# Exploring a minibinder against an SMI1/KNR4 family protein

Our target was an SMI1/KNR4 family protein from Pseudomonas.

Target sequence: MKNSVEIRKLIDEITSAELFEGDYGDCISNVDAILGGVEELDRKSVPADYLEFLASFGFGELDAAFYVDDGPESYSAICGRKVEKYEGIYVIGGDSSDLLYAFDAKNDWQVVGVSSESDEVDVLASNFFDFILERLKCIKSMIEWRAAR

Starting binder: GRGYKVLSPEEAREVLGIIKQSPEAFEEFKRRAREFAERSEADPSHNIQTFSLAVSPNLKVRVRLLGDKVRLVLFYADGRTEEYKMHIEDVLRQ

Every structure and every change in binding here came from computation, not measurement.

## 1. R64V

We began on the binder's second strand with R64V. The arginine had leaned against target Y67, hydrogen-bonded to it and formed a salt bridge with target D69. Predicted binding after R64V was far weaker. The variant found no reliable placement, probably because valine lacked arginine's reach and polar tip. The starting binder remained our template, the best design so far.

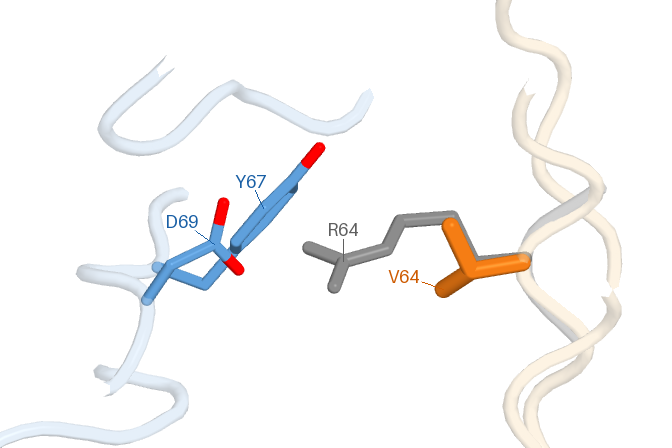
R64V overlaid on the template, with the old side chain gray, the new one orange, and target Y67 and D69 blue. Dashes in these pictures mark polar contacts in a single prediction; some don't hold up in repeat predictions, and the text doesn't count them.

## 2. Y4N

In the binder's N-terminal loop, Y4N replaced a ring resting on target F59 and D70. The modelled interface was plausibly about as stable as before. Asparagine made no lasting contact, which suggested that the ring had contributed little. We kept the template.

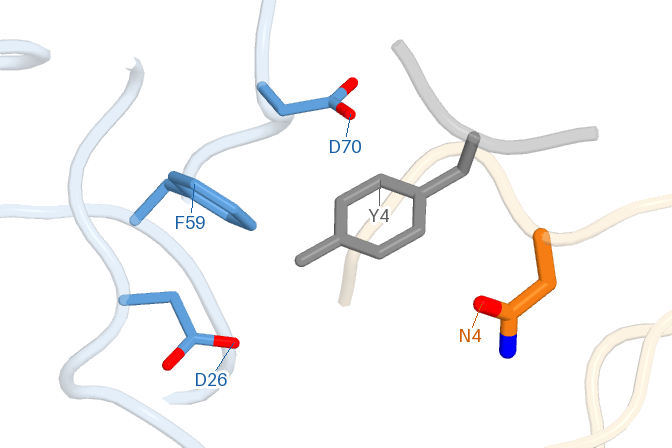
Y4N beside target D26, F59 and D70.

## 3. N47L

Next came N47L, in the loop before the first strand, where asparagine touched target Y75 and C79 and hydrogen-bonded to that tyrosine. The mutation appeared to improve predicted binding. Leucine nestled against target Y75, I78, C79 and L100. Covering this hydrophobic patch probably outweighed losing the hydrogen bond and binder S45's contact with target Y86. This became the template.

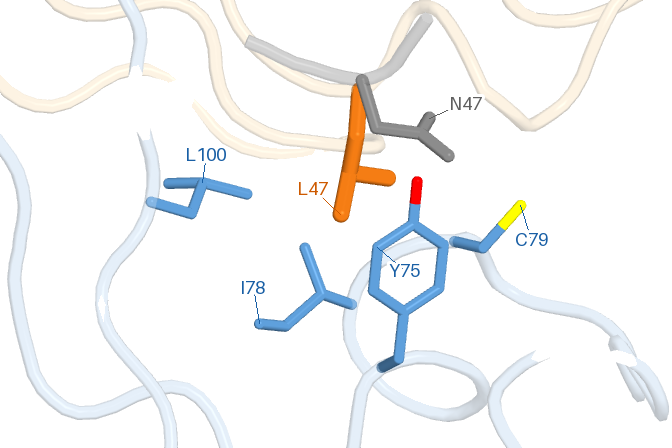
N47L among target Y75, I78, C79 and L100.

## 4. R2E

Back at the N-terminus, R2E reversed a charge that had paired with target D26. With this mutation, computed binding went up. Glutamate only grazed target I28 and S29, but binder G1 gained backbone hydrogen bonds with target C27 and S29. The benefit may therefore have come from repositioning the chain's end. We carried R2E forward.

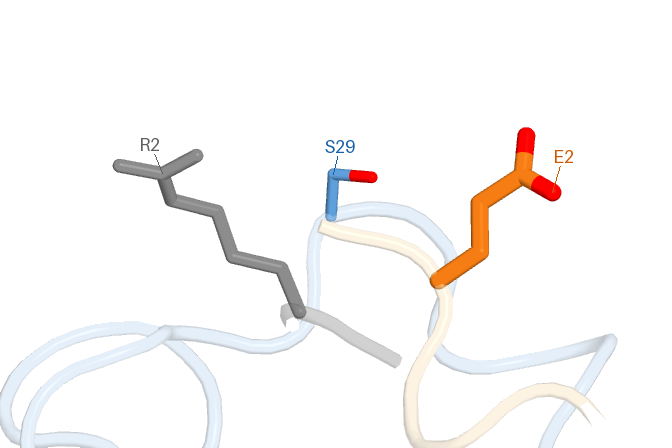
R2E near target S29, with the old binder overlaid on the new pose.

## 5. D68I

D68I changed the loop after the second strand, where aspartate just brushed target I78. Once it was in the sequence, predicted affinity was essentially unchanged. Isoleucine met target G80 and shared a backbone hydrogen bond with target I78, while binder K69 paired with target E73. The extra contacts brought no clear advantage, so the template stood.

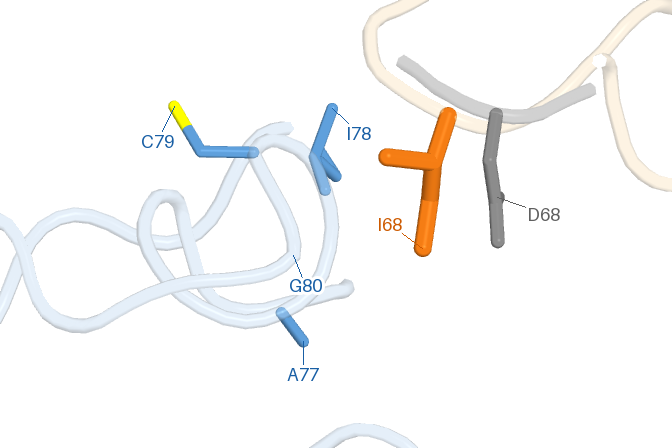
D68I beside target A77, I78, C79 and G80.

## 6. P44W and T50R

This step combined P44W and T50R. The loop proline had touched target V83 and made a backbone hydrogen bond to target Y75; the first-strand threonine had hydrogen-bonded to target D98. For predicted binding, the pair was highly detrimental. No trustworthy complex emerged. Either larger side chain might have crowded the interface, but we could not separate their effects.

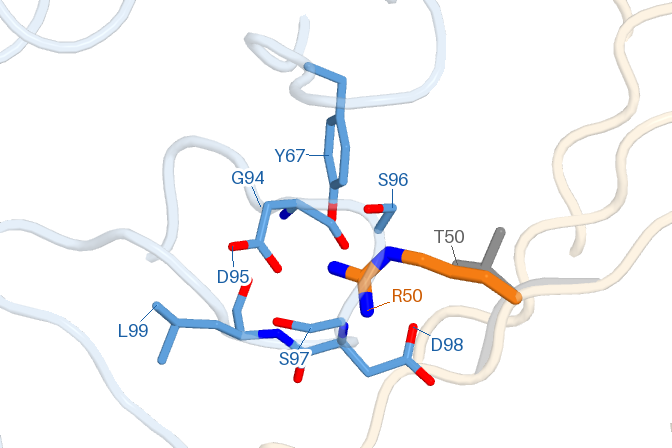
T50R overlaid on the template, near target Y67 and G94 through L99.

## 7. G3K

G3K added a side chain where the N-terminal loop skimmed target I28, F59 and D70. Modelled binding afterward was weaker. Lysine formed salt bridges with target D23 and D26 and touched target F59, but binder G1 lost its hydrogen bonds to target D26, C27 and S29. The new pairings perhaps pulled the terminus out of place.

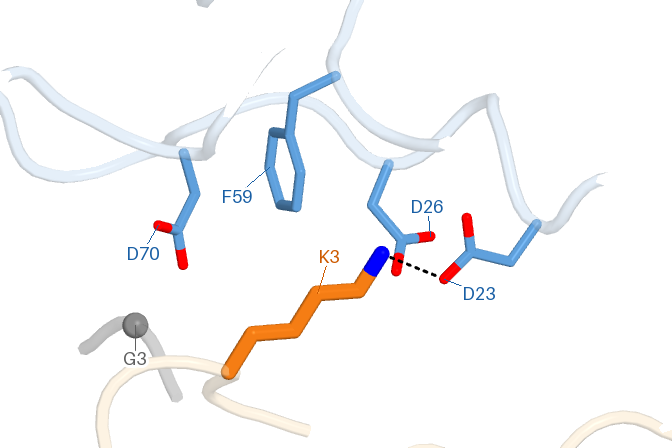
G3K near target D23, D26, F59 and D70, with the old binder overlaid.

## 8. I48Q

On the first strand, I48Q replaced an isoleucine lying against target Y67, D98 and L100. The predicted interface was plausibly less stable. Glutamine still touched target L100 and hydrogen-bonded to the backbone of target D95, S97 and L99, while binder G1 and S40 lost hydrogen bonds. In this template, the new bonds may not have repaid those losses and the cost of burying a polar group.

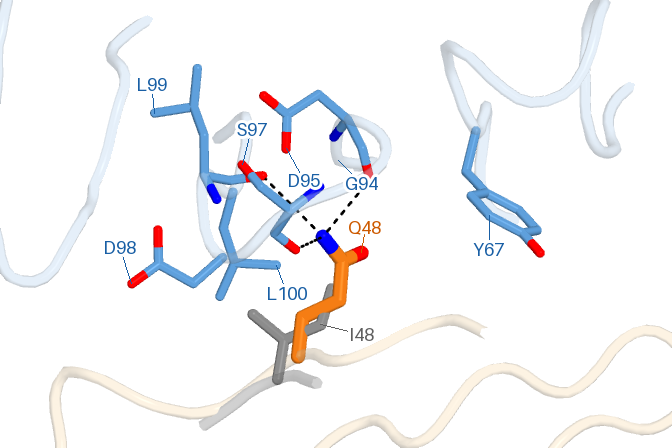
I48Q among target Y67, D95, S97, D98, L99 and L100.

## 9. S40A and R64K

Here S40A, in the second helix, accompanied R64K. The serine's backbone had hydrogen-bonded to target R81; the arginine, in this template, paired with target E61 and rested on target Y67. Together the mutations appeared to impair predicted binding severely. The binder's position became uncertain. Lysine may have been a poor substitute for arginine's broad, flat tip, although S40A could have contributed.

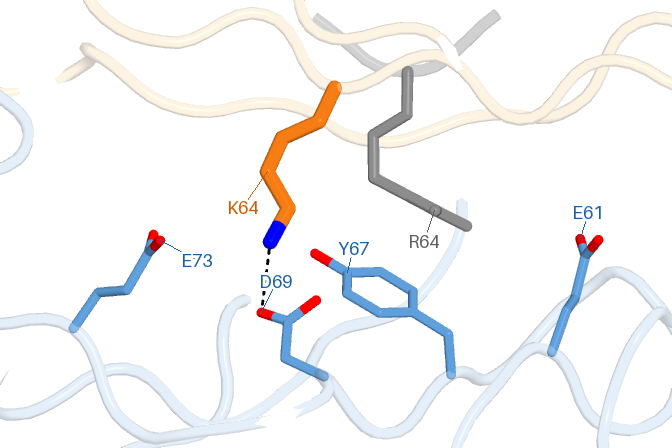
R64K near target E61, Y67, D69 and E73.

## 10. Q49R and L66I

Q49R changed a first-strand residue at the edge of target D98, and L66I a second-strand residue pressed against target I78. When we made both, computed binding went down sharply. There was no dependable arrangement to inspect. Arginine's bulk or isoleucine's different branching might have spoiled the fit.

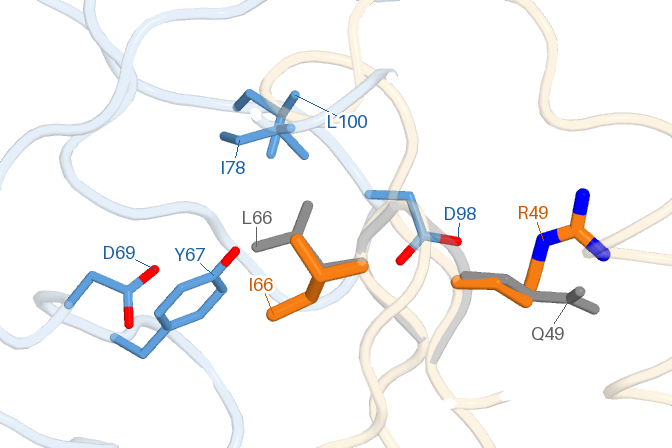
Q49R and L66I overlaid on the template, near target Y67, I78, D98 and L100.

## 11. K85H

On the fourth strand, K85H replaced a lysine with no persistent target contact. Once histidine was in, predicted affinity was far lower. The variant could not be placed reliably, and the template's contacts did not explain why.

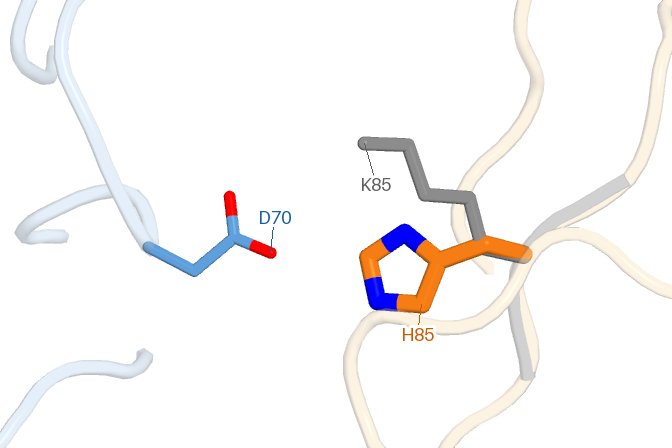
K85H overlaid on the template, near target D70.

## 12. Y4F and R64L

Then came Y4F with R64L. The tyrosine had touched target F59 and D70 and hydrogen-bonded to target D23 and D70; the arginine had engaged target E61 and Y67. For modelled binding, the combination was strongly detrimental. No convincing complex formed. Since Y4N had been tolerated and R64V had not, losing arginine seemed the likelier cause.

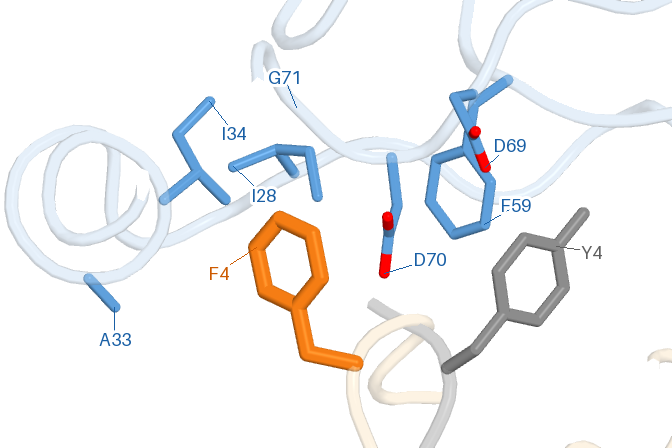
Y4F overlaid on the template, near target I28, F59 and D70.

## 13. E2V

E2V replaced the N-terminal glutamate that grazed target I28 and S29. Predicted binding after E2V was weaker. Valine only brushed target D70, and although binder G3 gained a backbone hydrogen bond there, binder G1 let go of target C27 and S29. Again, glutamate seemed to matter through how the terminus lay.

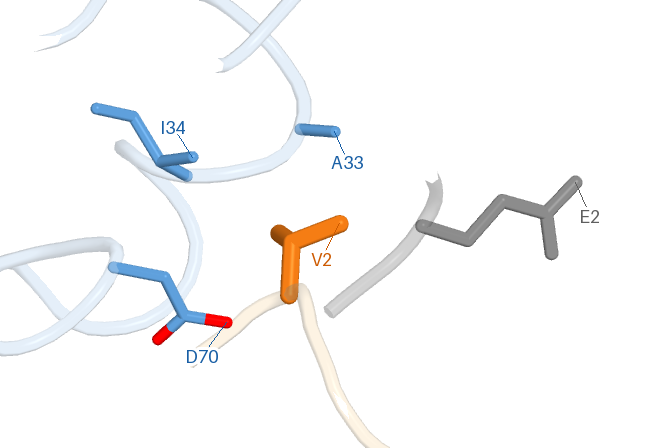
E2V near target A33, I34 and D70, with the old binder overlaid.

## 14. E83H

E83H changed a fourth-strand glutamate sitting against target D23, another negative charge. The computed interface was plausibly about as stable as before. Histidine hydrogen-bonded to target D23 and touched target F59, but binder Y4 lost its own bond to that aspartate. Gains and losses may have cancelled, and we kept the template.

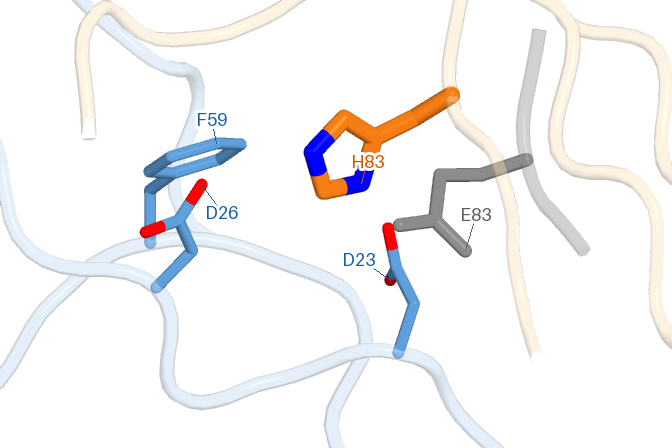
E83H beside target D23, D26 and F59.

## 15. E2L and G3I

E2L and G3I altered neighboring loop residues that between them lightly touched target I28, S29, F59 and D70. The pair appeared to impair predicted binding. Leucine skimmed target D23 and D26, and isoleucine settled on target F59. Binder G1 again lost its bonds to target C27 and S29, a possible cause that we could assign to neither mutation alone.

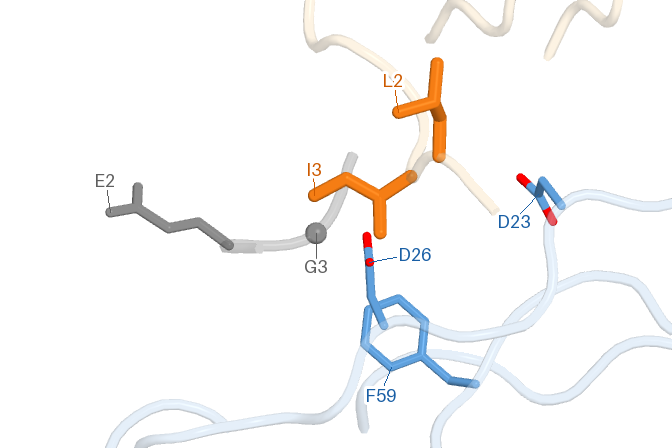
E2L and G3I near target D23, D26 and F59, with the old binder overlaid.

## 16. L66E

On the second strand, L66E replaced the leucine touching target I78. With that mutation, modelled binding went down steeply. The binder had no credible resting place, probably because a charged group suited this hydrophobic surface poorly, especially with target D69 nearby.

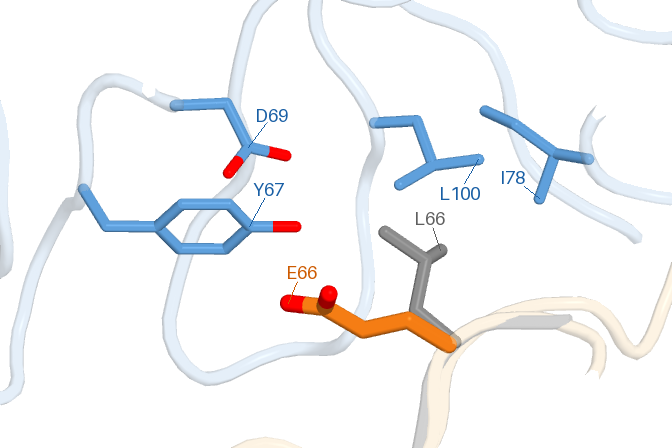
L66E overlaid on the template, near target Y67, D69, I78 and L100.

## 17. I48Q and D68I

This step added I48Q and D68I to the template, which still carried just N47L and R2E. Binder I48 had contacted target Y67, D98 and L100, while binder D68 brushed target I78. Once both mutations were in, predicted affinity was higher.

The binder shifted. Its Q48 touched target L100 and hydrogen-bonded to the backbone of target D95 and S97; its I68 met target G80 and made a backbone hydrogen bond with target I78. Binder L66 reached target L100 and binder K69 paired with target E73, although binder G1 lost its bonds. Neither mutation had helped alone, so perhaps the shift let both fit favorably. We kept both.

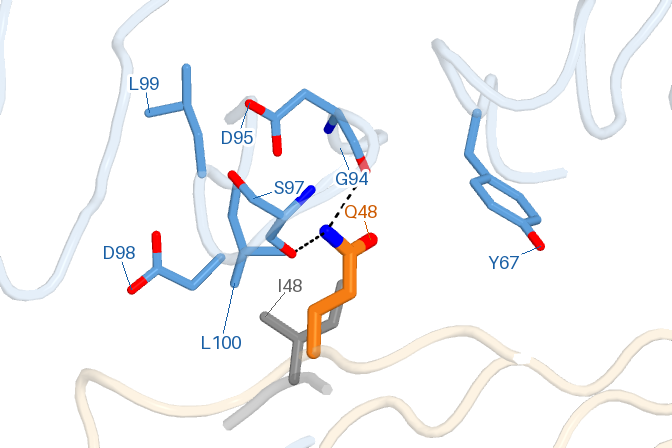
I48Q among target Y67, D95, S97 and L100.

## What the predictions favored

The best design carried R2E, N47L, I48Q and D68I. It was predicted to bind far better than the start, with a confidently modelled interface.

Final sequence: GEGYKVLSPEEAREVLGIIKQSPEAFEEFKRRAREFAERSEADPSHLQQTFSLAVSPNLKVRVRLLGIKVRLVLFYADGRTEEYKMHIEDVLRQ

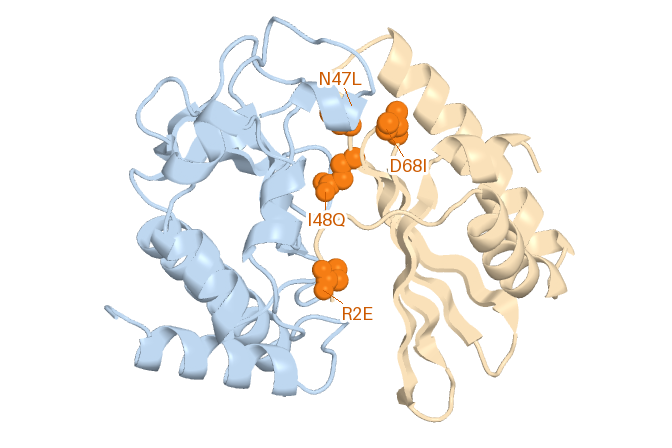
The final complex, with the target pale blue, the binder pale orange and the mutated side chains as orange spheres.

So what did this target want? The predictions favored leucines at binder positions 47 and 66, covering the hydrophobic patch around target I78 and L100, and arginine at binder position 64, lying on target Y67 beside acidic partners. They favored binder Q48, reaching the target's backbone, when paired with hydrophobic binder I68. At the binder's N-terminus they preferred E2 and G3, while its positions 4 and 83 each tolerated a substitution.

They argued against replacing binder R64 or K85, putting an acid at its position 66, or making the paired changes P44W with T50R and Q49R with L66I.